Student: The site on this target, a DUF7572 family protein from Mycolicibacterium, mixes acidic side chains with aliphatic and aromatic ones across strands and loops. How can a nanobody cover the greasy parts while satisfying the polar groups between them?

The target sequence is: EFMAKATERTDVDLSGWAPGTRMFSTDDDQHFVVDADLEDYGHLRVVRRSTVILYCTETAGVTDLIPDFEFDPGTSHEEAVRLAGFTLGA

The starting nanobody is: EVQLVESGGGVVQPGRSLRLSCAASGFTISRVTMHWVRQAPGKGLEWIGNIYISGSTAYNPSLKSLVTISRDDSTNTLYLQMNSLRAEDTAIYYCARRGYTRGPDGSLNPYFASWGKGTLVTVSS

Backbone model:
Amino acid sequence: EFMAKATERTDVDLSGWAPGTRMFSTDDDQHFVVDADLEDYGHLRVVRRSTVILYCTETAGVTDLIPDFEFDPGTSHEEAVRLAGFTLGA
Amino acid sequence: EVQLVESGGGVVQPGRSLRLSCAASGFTISRVTMHWVRQAPGKGLEWIGNIYISGSTAYNPSLKSLVTISRDDSTNTLYLQMNSLRAEDTAIYYCARRGYTRGPDGSLNPYFASWGKGTLVTVSS
């Protein structure tokens, strides 16, 4: 089974994204951001926010904010990348 | 195109059980968190619960003992099992998936971006 390798991008401006958002690029030229939101619904919602993956352009641009993957709350960035079917690179 | 089609509603007597279905197309329900919500006549939306990608569930505390959410990944179908139905459970029941809006600080604020047309459950004695 072959899985594409995803390598974190630290060279892209993510200032338009929430703190803690991380971006990855794959060796087959896909890009995505991972938002592991810690927050905040208050207890009326009863549910901590999910970790999400959104495919994006190489500059972290998106056309909508409908997640391509939406994981259980508390899923780490690295776990989300692996659950989406990628291996992590250096 | 994304579609969600609820079914299984109808008129039921108090105390009975009912299972609702939500057939999804245009996306894979096991990749996202799926929700059930309902709206009683003249009332606002009430969140029933959700099922996460892992299969774990979370429920509205006021409904937790009465409902169970499950899914069948092979048919891309979400289910809501409701037990011990009461007149106050009369509502239109919807399945939904979330989208987000971006706040000024970049934070993602959830809303229900995709809905079915709903299925009416009427509990009458």

Tutor: We can take each mutation as a step and compare it with the template, the best design so far. Every structure and binding effect here comes from computation, not measurement. Numbering runs sequentially along each chain, not by an antibody scheme.

Student: What does P110D do in the nanobody's CDR3?

Tutor: Predicted binding is reduced. Neither the start nor this variant docks reliably, so contacts cannot say why. Proline stays.

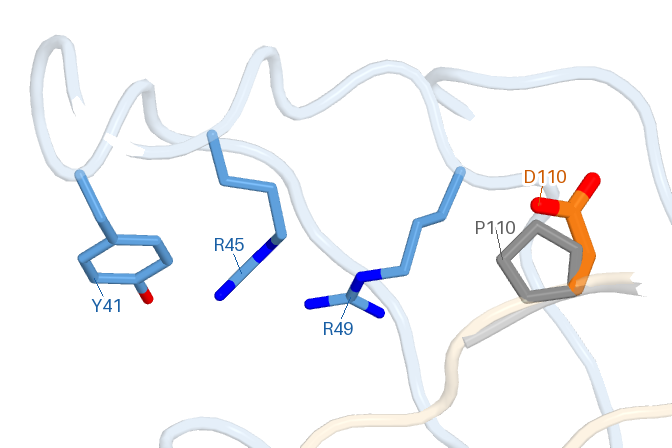
P110D with target Y41, R45 and R49, showing the old side chain in gray, the new in orange and target residues in blue. Dashes in these pictures mark polar contacts in a single prediction; the text goes by what most predictions agree on, which may be fewer bonds.

Student: And T33V, in CDR1?

Tutor: It is computed to be unfavorable. Valine keeps threonine's shape but trades its hydroxyl for a methyl. That hydroxyl may matter, though neither version has a dependable placement to show it.

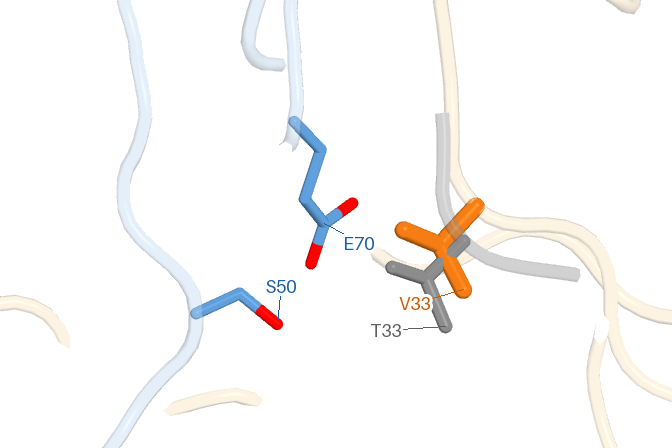
T33V beside target S50 and E70.

Student: What about V32I, next door?

Tutor: Predicted binding is improved, and I32 enters the template. The nanobody now takes a well-defined position, with I32 against target F69 and E70. The extra carbon plausibly extends its reach toward that ring and the glutamate's nonpolar stem.

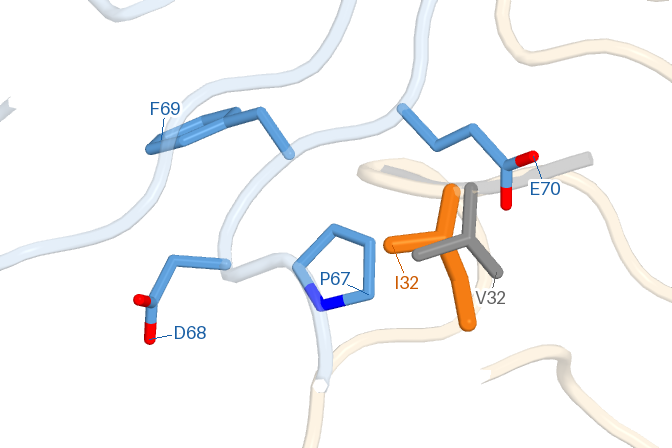
V32I with target P67, D68, F69 and E70.

Student: How does I32H compare?

Tutor: It gives a predicted loss. Isoleucine rests on target F69 and E70, whereas the histidine variant cannot be placed with confidence. A flat, polar ring probably fits there less well than a branched hydrocarbon.

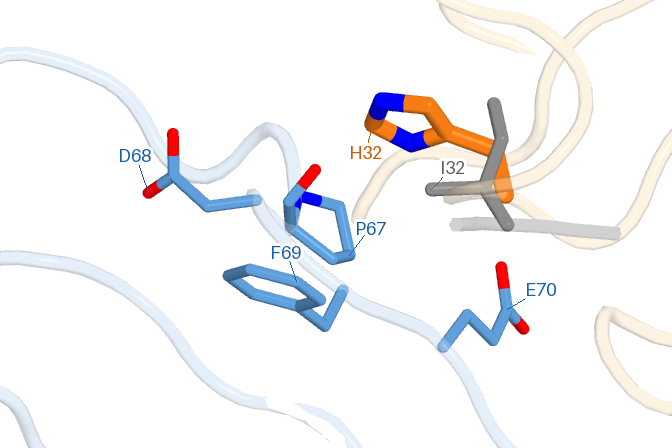
I32H alongside target residues P67 through E70.

Student: Moving to CDR2, what happens with Y52D?

Tutor: Predicted binding is greatly reduced. Tyrosine lies against target D72 and P73, and with aspartate the docking becomes uncertain. Aromatic rings pack well on proline, while aspartate offers little surface and may repel the target's D72.

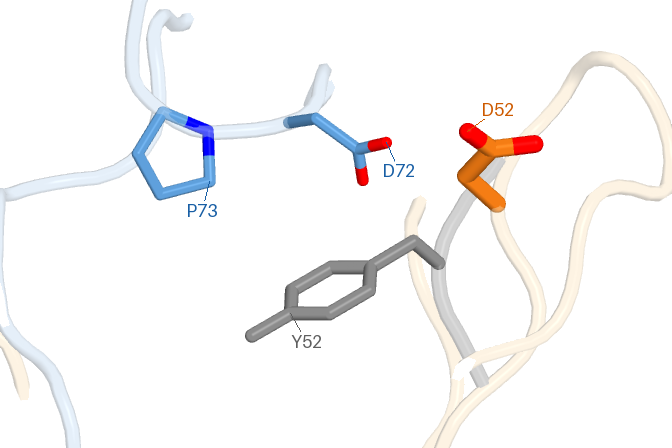
Y52D near target D72 and P73.

Student: What does the step to R98Y, in CDR3, bring?

Tutor: A large predicted gain, so Y98 joins the template. Arginine makes a hydrogen bond to target S50 and a salt bridge with target E70, while tyrosine only grazes target P67 and E70. Elsewhere, binder R97 gains a hydrogen bond to the target's P67 backbone, and the backbone of binder L108 loses one to target R49. Perhaps the loop settles better overall, and the salt bridge does little to repay the cost of stripping water from its charges.

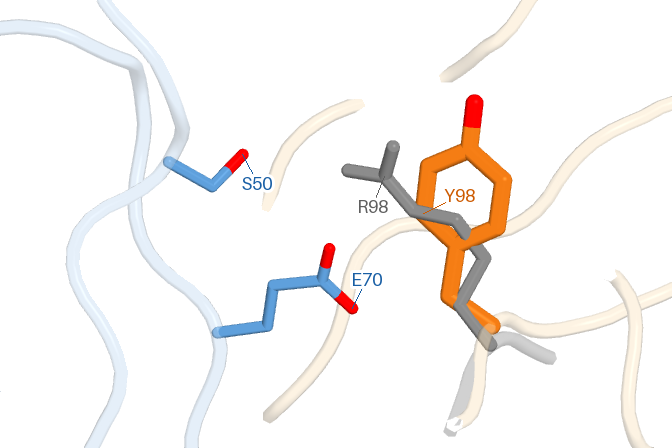
R98Y with target S50 and E70.

Student: And R102P, further along that loop?

Tutor: It is predicted to diminish binding sharply. Arginine packs against target W17 and L65, a reminder that its long side chain supplies surface as well as charge. Proline is shorter and restricts the backbone, and either could explain why no clear binding mode remains.

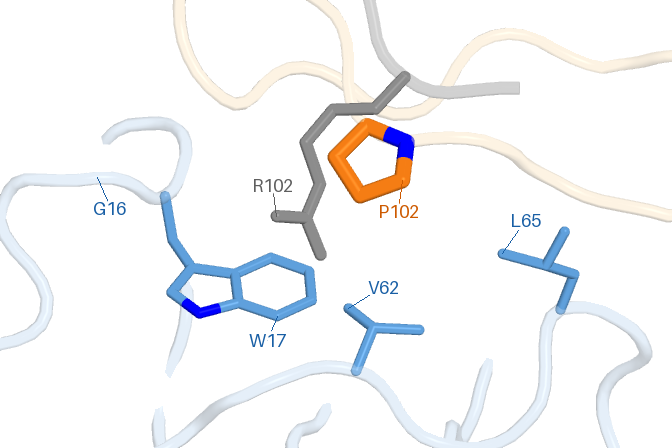
R102P among target G16, W17, V62 and L65.

Student: How does L108G fare, also in CDR3?

Tutor: It is computed to be strongly unfavorable. Leucine sits against target D35 and L65, and the glycine variant has no reliable placement. Removing the side chain likely both empties that space and loosens the loop.

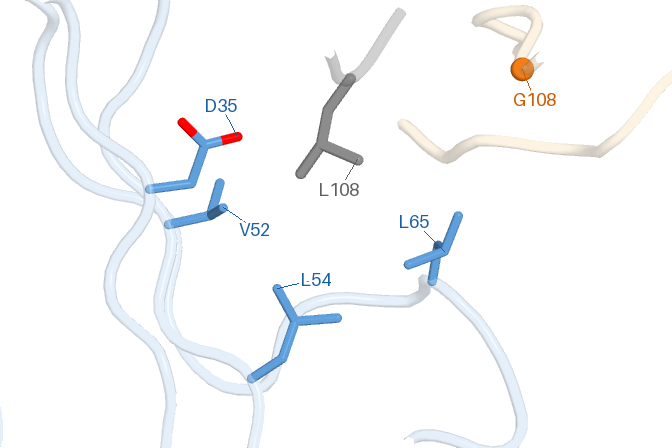
L108G laid onto the earlier design's pose, with target D35, V52, L54 and L65.

Student: Back in CDR1, what about R31S?

Tutor: That brings a large predicted loss and an ill-defined complex. R31 leans on target F69 and forms a backbone-to-backbone hydrogen bond with target E70. Serine could make the same bond, so the missing side-chain packing, or positive charge near an acidic stretch, seems the likelier cause.

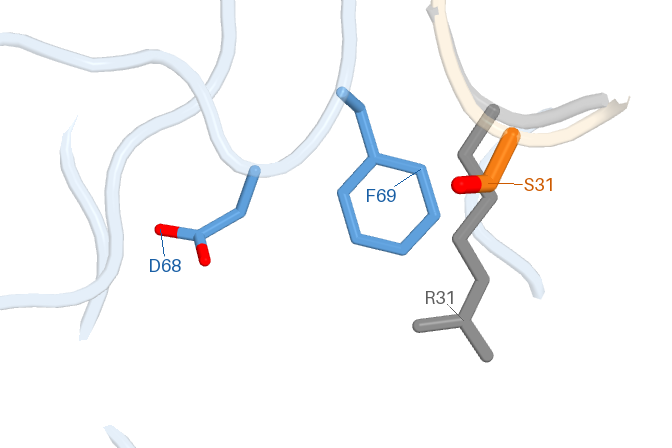
R31S beside target D68 and F69.

Student: What comes of I32F?

Tutor: Predicted binding is greatly reduced. Isoleucine's fit against target F69 and E70 gives way to uncertain docking. Since valine, histidine and phenylalanine all trail isoleucine, this position seems to select for size and shape as well as hydrophobicity.

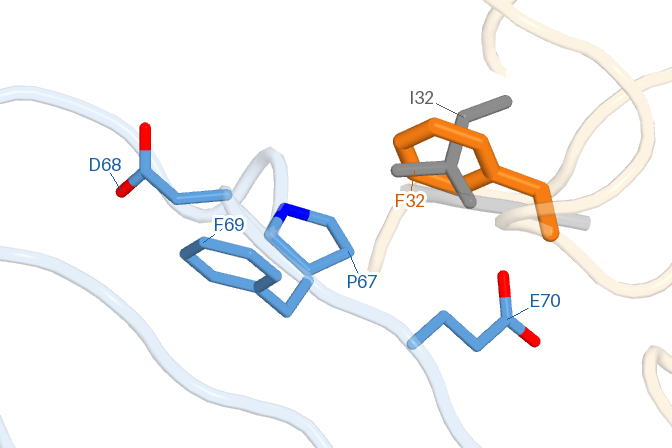
I32F with target P67, D68, F69 and E70.

Student: And Y52N in CDR2?

Tutor: It is computed to be highly unfavorable. No trustworthy arrangement replaces tyrosine's packing on target D72 and P73. Asparagine is neutral, so charge repulsion alone cannot explain both it and aspartate; losing the ring could.

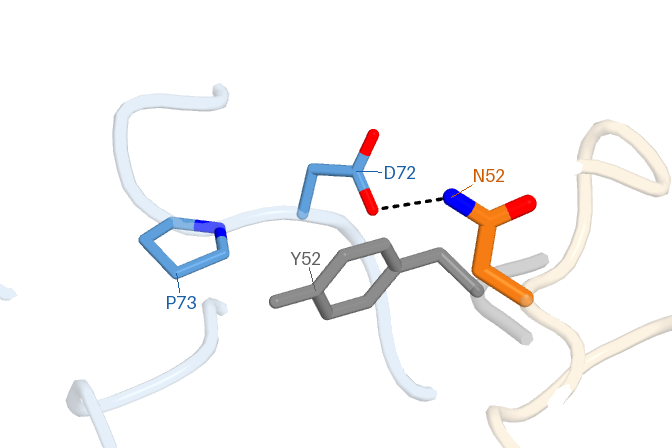
Y52N next to target D72 and P73.

Student: What does Y98L do in CDR3?

Tutor: It causes a large predicted loss, leaving the nanobody without a definite position. Tyrosine only brushes target P67 and E70, so direct contacts do not explain this. Its ring may support the loop's shape in a way that neither leucine nor arginine does.

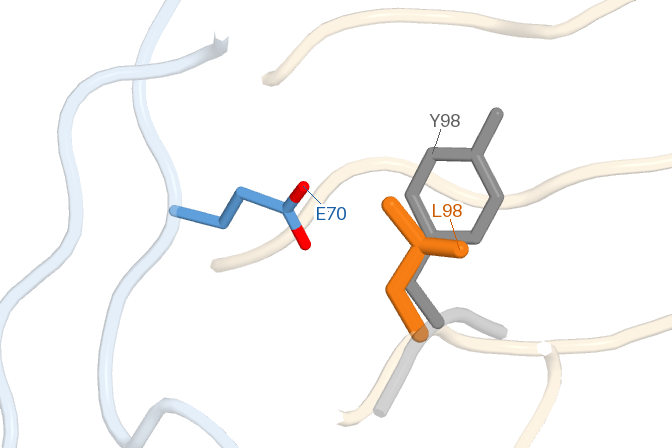
Y98L with target E70.

Student: How about G106W in the same loop?

Tutor: Predicted binding is reduced. Glycine makes a main-chain hydrogen bond with the backbone of target A18. Tryptophan instead lies on target G16 and W17, and binder R102 gains a hydrogen bond to the target's G16 backbone. Those additions apparently fail to repay the lost backbone pairing.

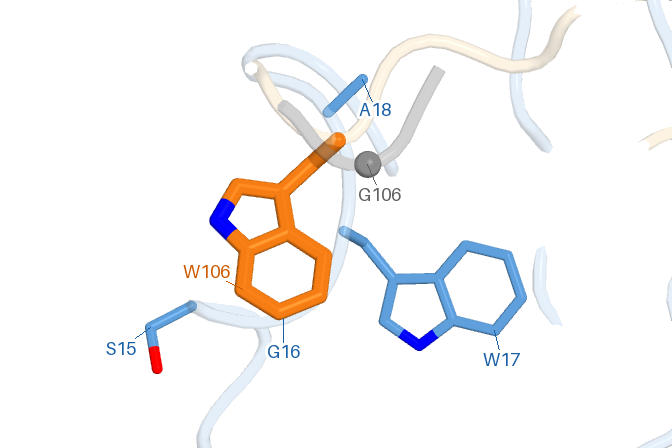
G106W alongside target S15, G16, W17 and A18.

Student: And R97G, at the base of CDR3?

Tutor: This mutation is predicted to diminish binding greatly. Arginine donates a hydrogen bond to the backbone of target P67, while glycine yields no dependable complex. Losing that anchor and adding flexibility may both contribute.

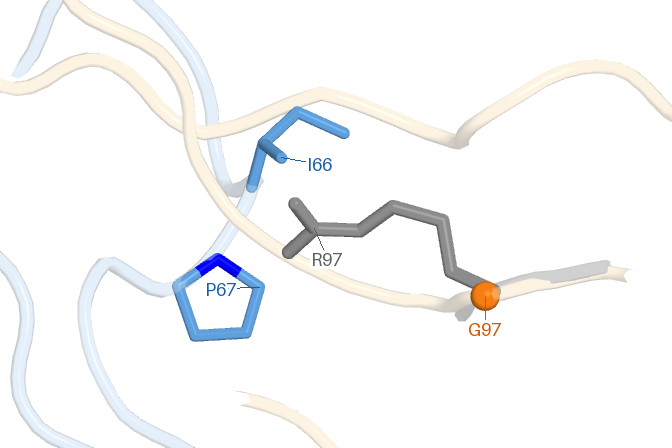
R97G superimposed on the earlier design's pose, with target I66 and P67.

Student: What is the effect of T33H in CDR1?

Tutor: A large predicted loss. In this template, threonine nestles against target E70; with histidine, the placement is unclear. The ring may crowd the site, and the earlier valine result suggests that small size alone is not enough.

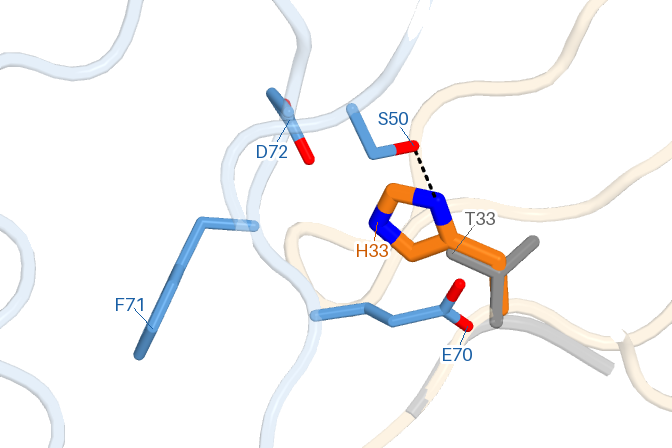
T33H among target S50, E70, F71 and D72.

Student: How does Y52L turn out?

Tutor: Predicted binding is strongly reduced, and the docking is unresolved. Leucine is hydrophobic, yet it does not substitute for tyrosine on target D72 and P73. Together with aspartate and asparagine, it points to a need for the broad ring, possibly with its hydroxyl.

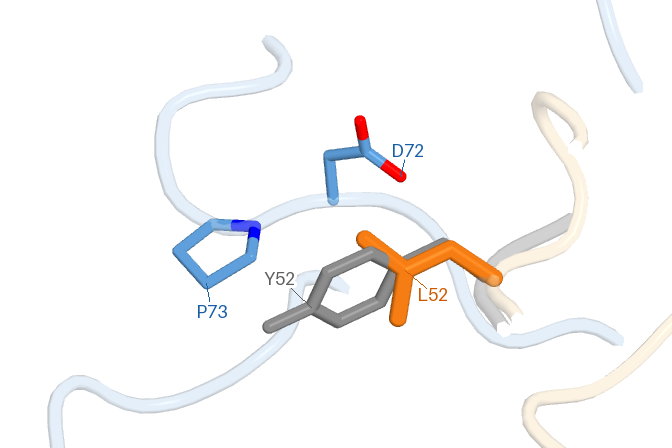
Y52L beside target D72 and P73.

Student: What about I29F, in CDR1?

Tutor: It is predicted to boost binding, and the template takes F29. Neither residue keeps a steady contact with the target. However, binder T33 gains a backbone hydrogen bond to target E70, while binder S54 loses its backbone bond to target D72. The benefit is probably indirect, through how CDR1 is held.

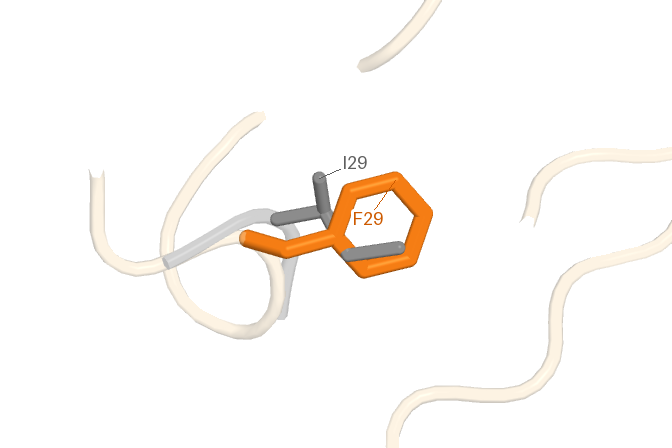
I29F, with no target residue close enough to draw.

Student: And Y111I in CDR3?

Tutor: That is computed to be unfavorable. Tyrosine's light touch on target I66 disappears with isoleucine, although binder Y100 picks up packing against target R49. These changes offer no clear explanation.

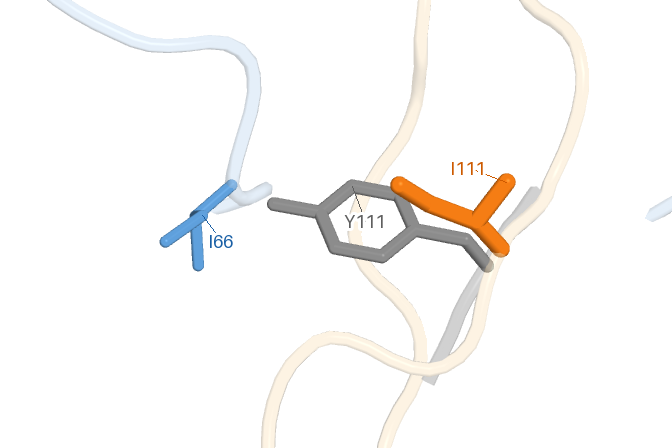
Y111I near target I66.

Student: What does A58E do in CDR2?

Tutor: Predicted binding is essentially unchanged, and the template keeps alanine. Neither residue engages the target consistently, which may be why the added charge is tolerated.

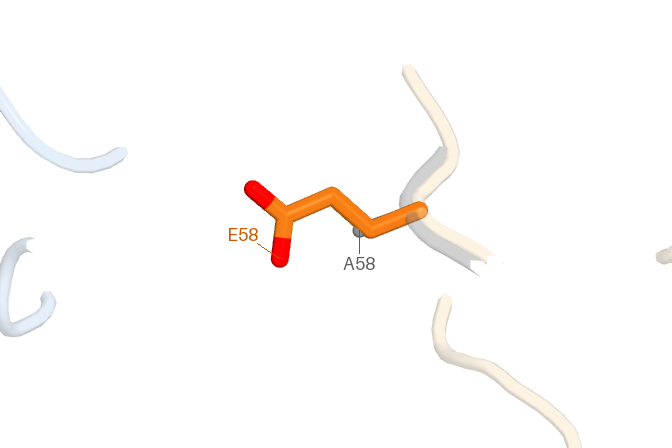
A58E, without any target residue near enough to show.

Student: Which design comes out best overall?

Tutor: The one carrying I29F+V32I+R98Y, with a large predicted gain over the start and a confidently modelled interface.

Its sequence is: EVQLVESGGGVVQPGRSLRLSCAASGFTFSRITMHWVRQAPGKGLEWIGNIYISGSTAYNPSLKSLVTISRDDSTNTLYLQMNSLRAEDTAIYYCARYGYTRGPDGSLNPYFASWGKGTLVTVSS

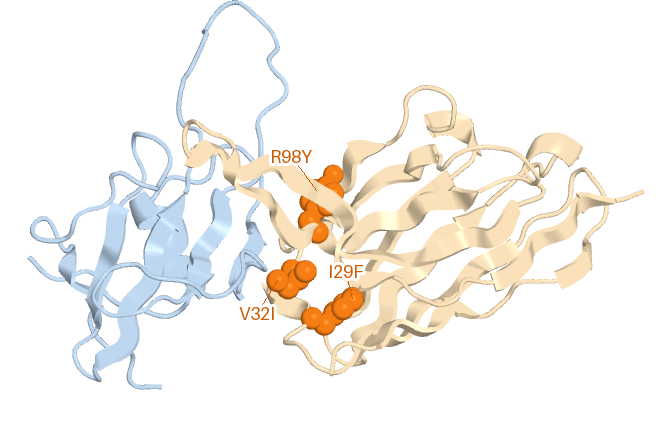
The final complex, with the target pale blue, the binder pale orange and side chains that differ from the start as orange spheres.

Student: So what does this target want from a binder?

Tutor: The predictions favor packing on its nonpolar surfaces combined with hydrogen bonds to its backbone. In CDR1, that means a long R31 on target F69, pairing backbones with target E70, and a small, polar T33 against that same glutamate. In CDR2, aromatic Y52 covers target D72 and P73, I53 meets target F71, and S54 hydrogen bonds to target D72.

In CDR3, they favor R97 reaching the target's P67 backbone, long R102 on target W17 and L65, G106 pairing with target A18, and hydrophobic L108 on target D35 and L65. Binder Y100 lies on target V52 and P67 and hydrogen bonds to target E70 and the L65 backbone, though, like binder I53 and S54, it is not varied here.

They also prefer isoleucine at binder position 32, and aromatics at 29 and 98 despite little or no direct contact from those rings. They argue against shortening the packing side chains, putting rings at 32, 33 or 106, and replacing P110 with aspartate or Y111 with isoleucine. Nor is a salt bridge worth keeping for its own sake: at position 98, the predictions favor the design without one.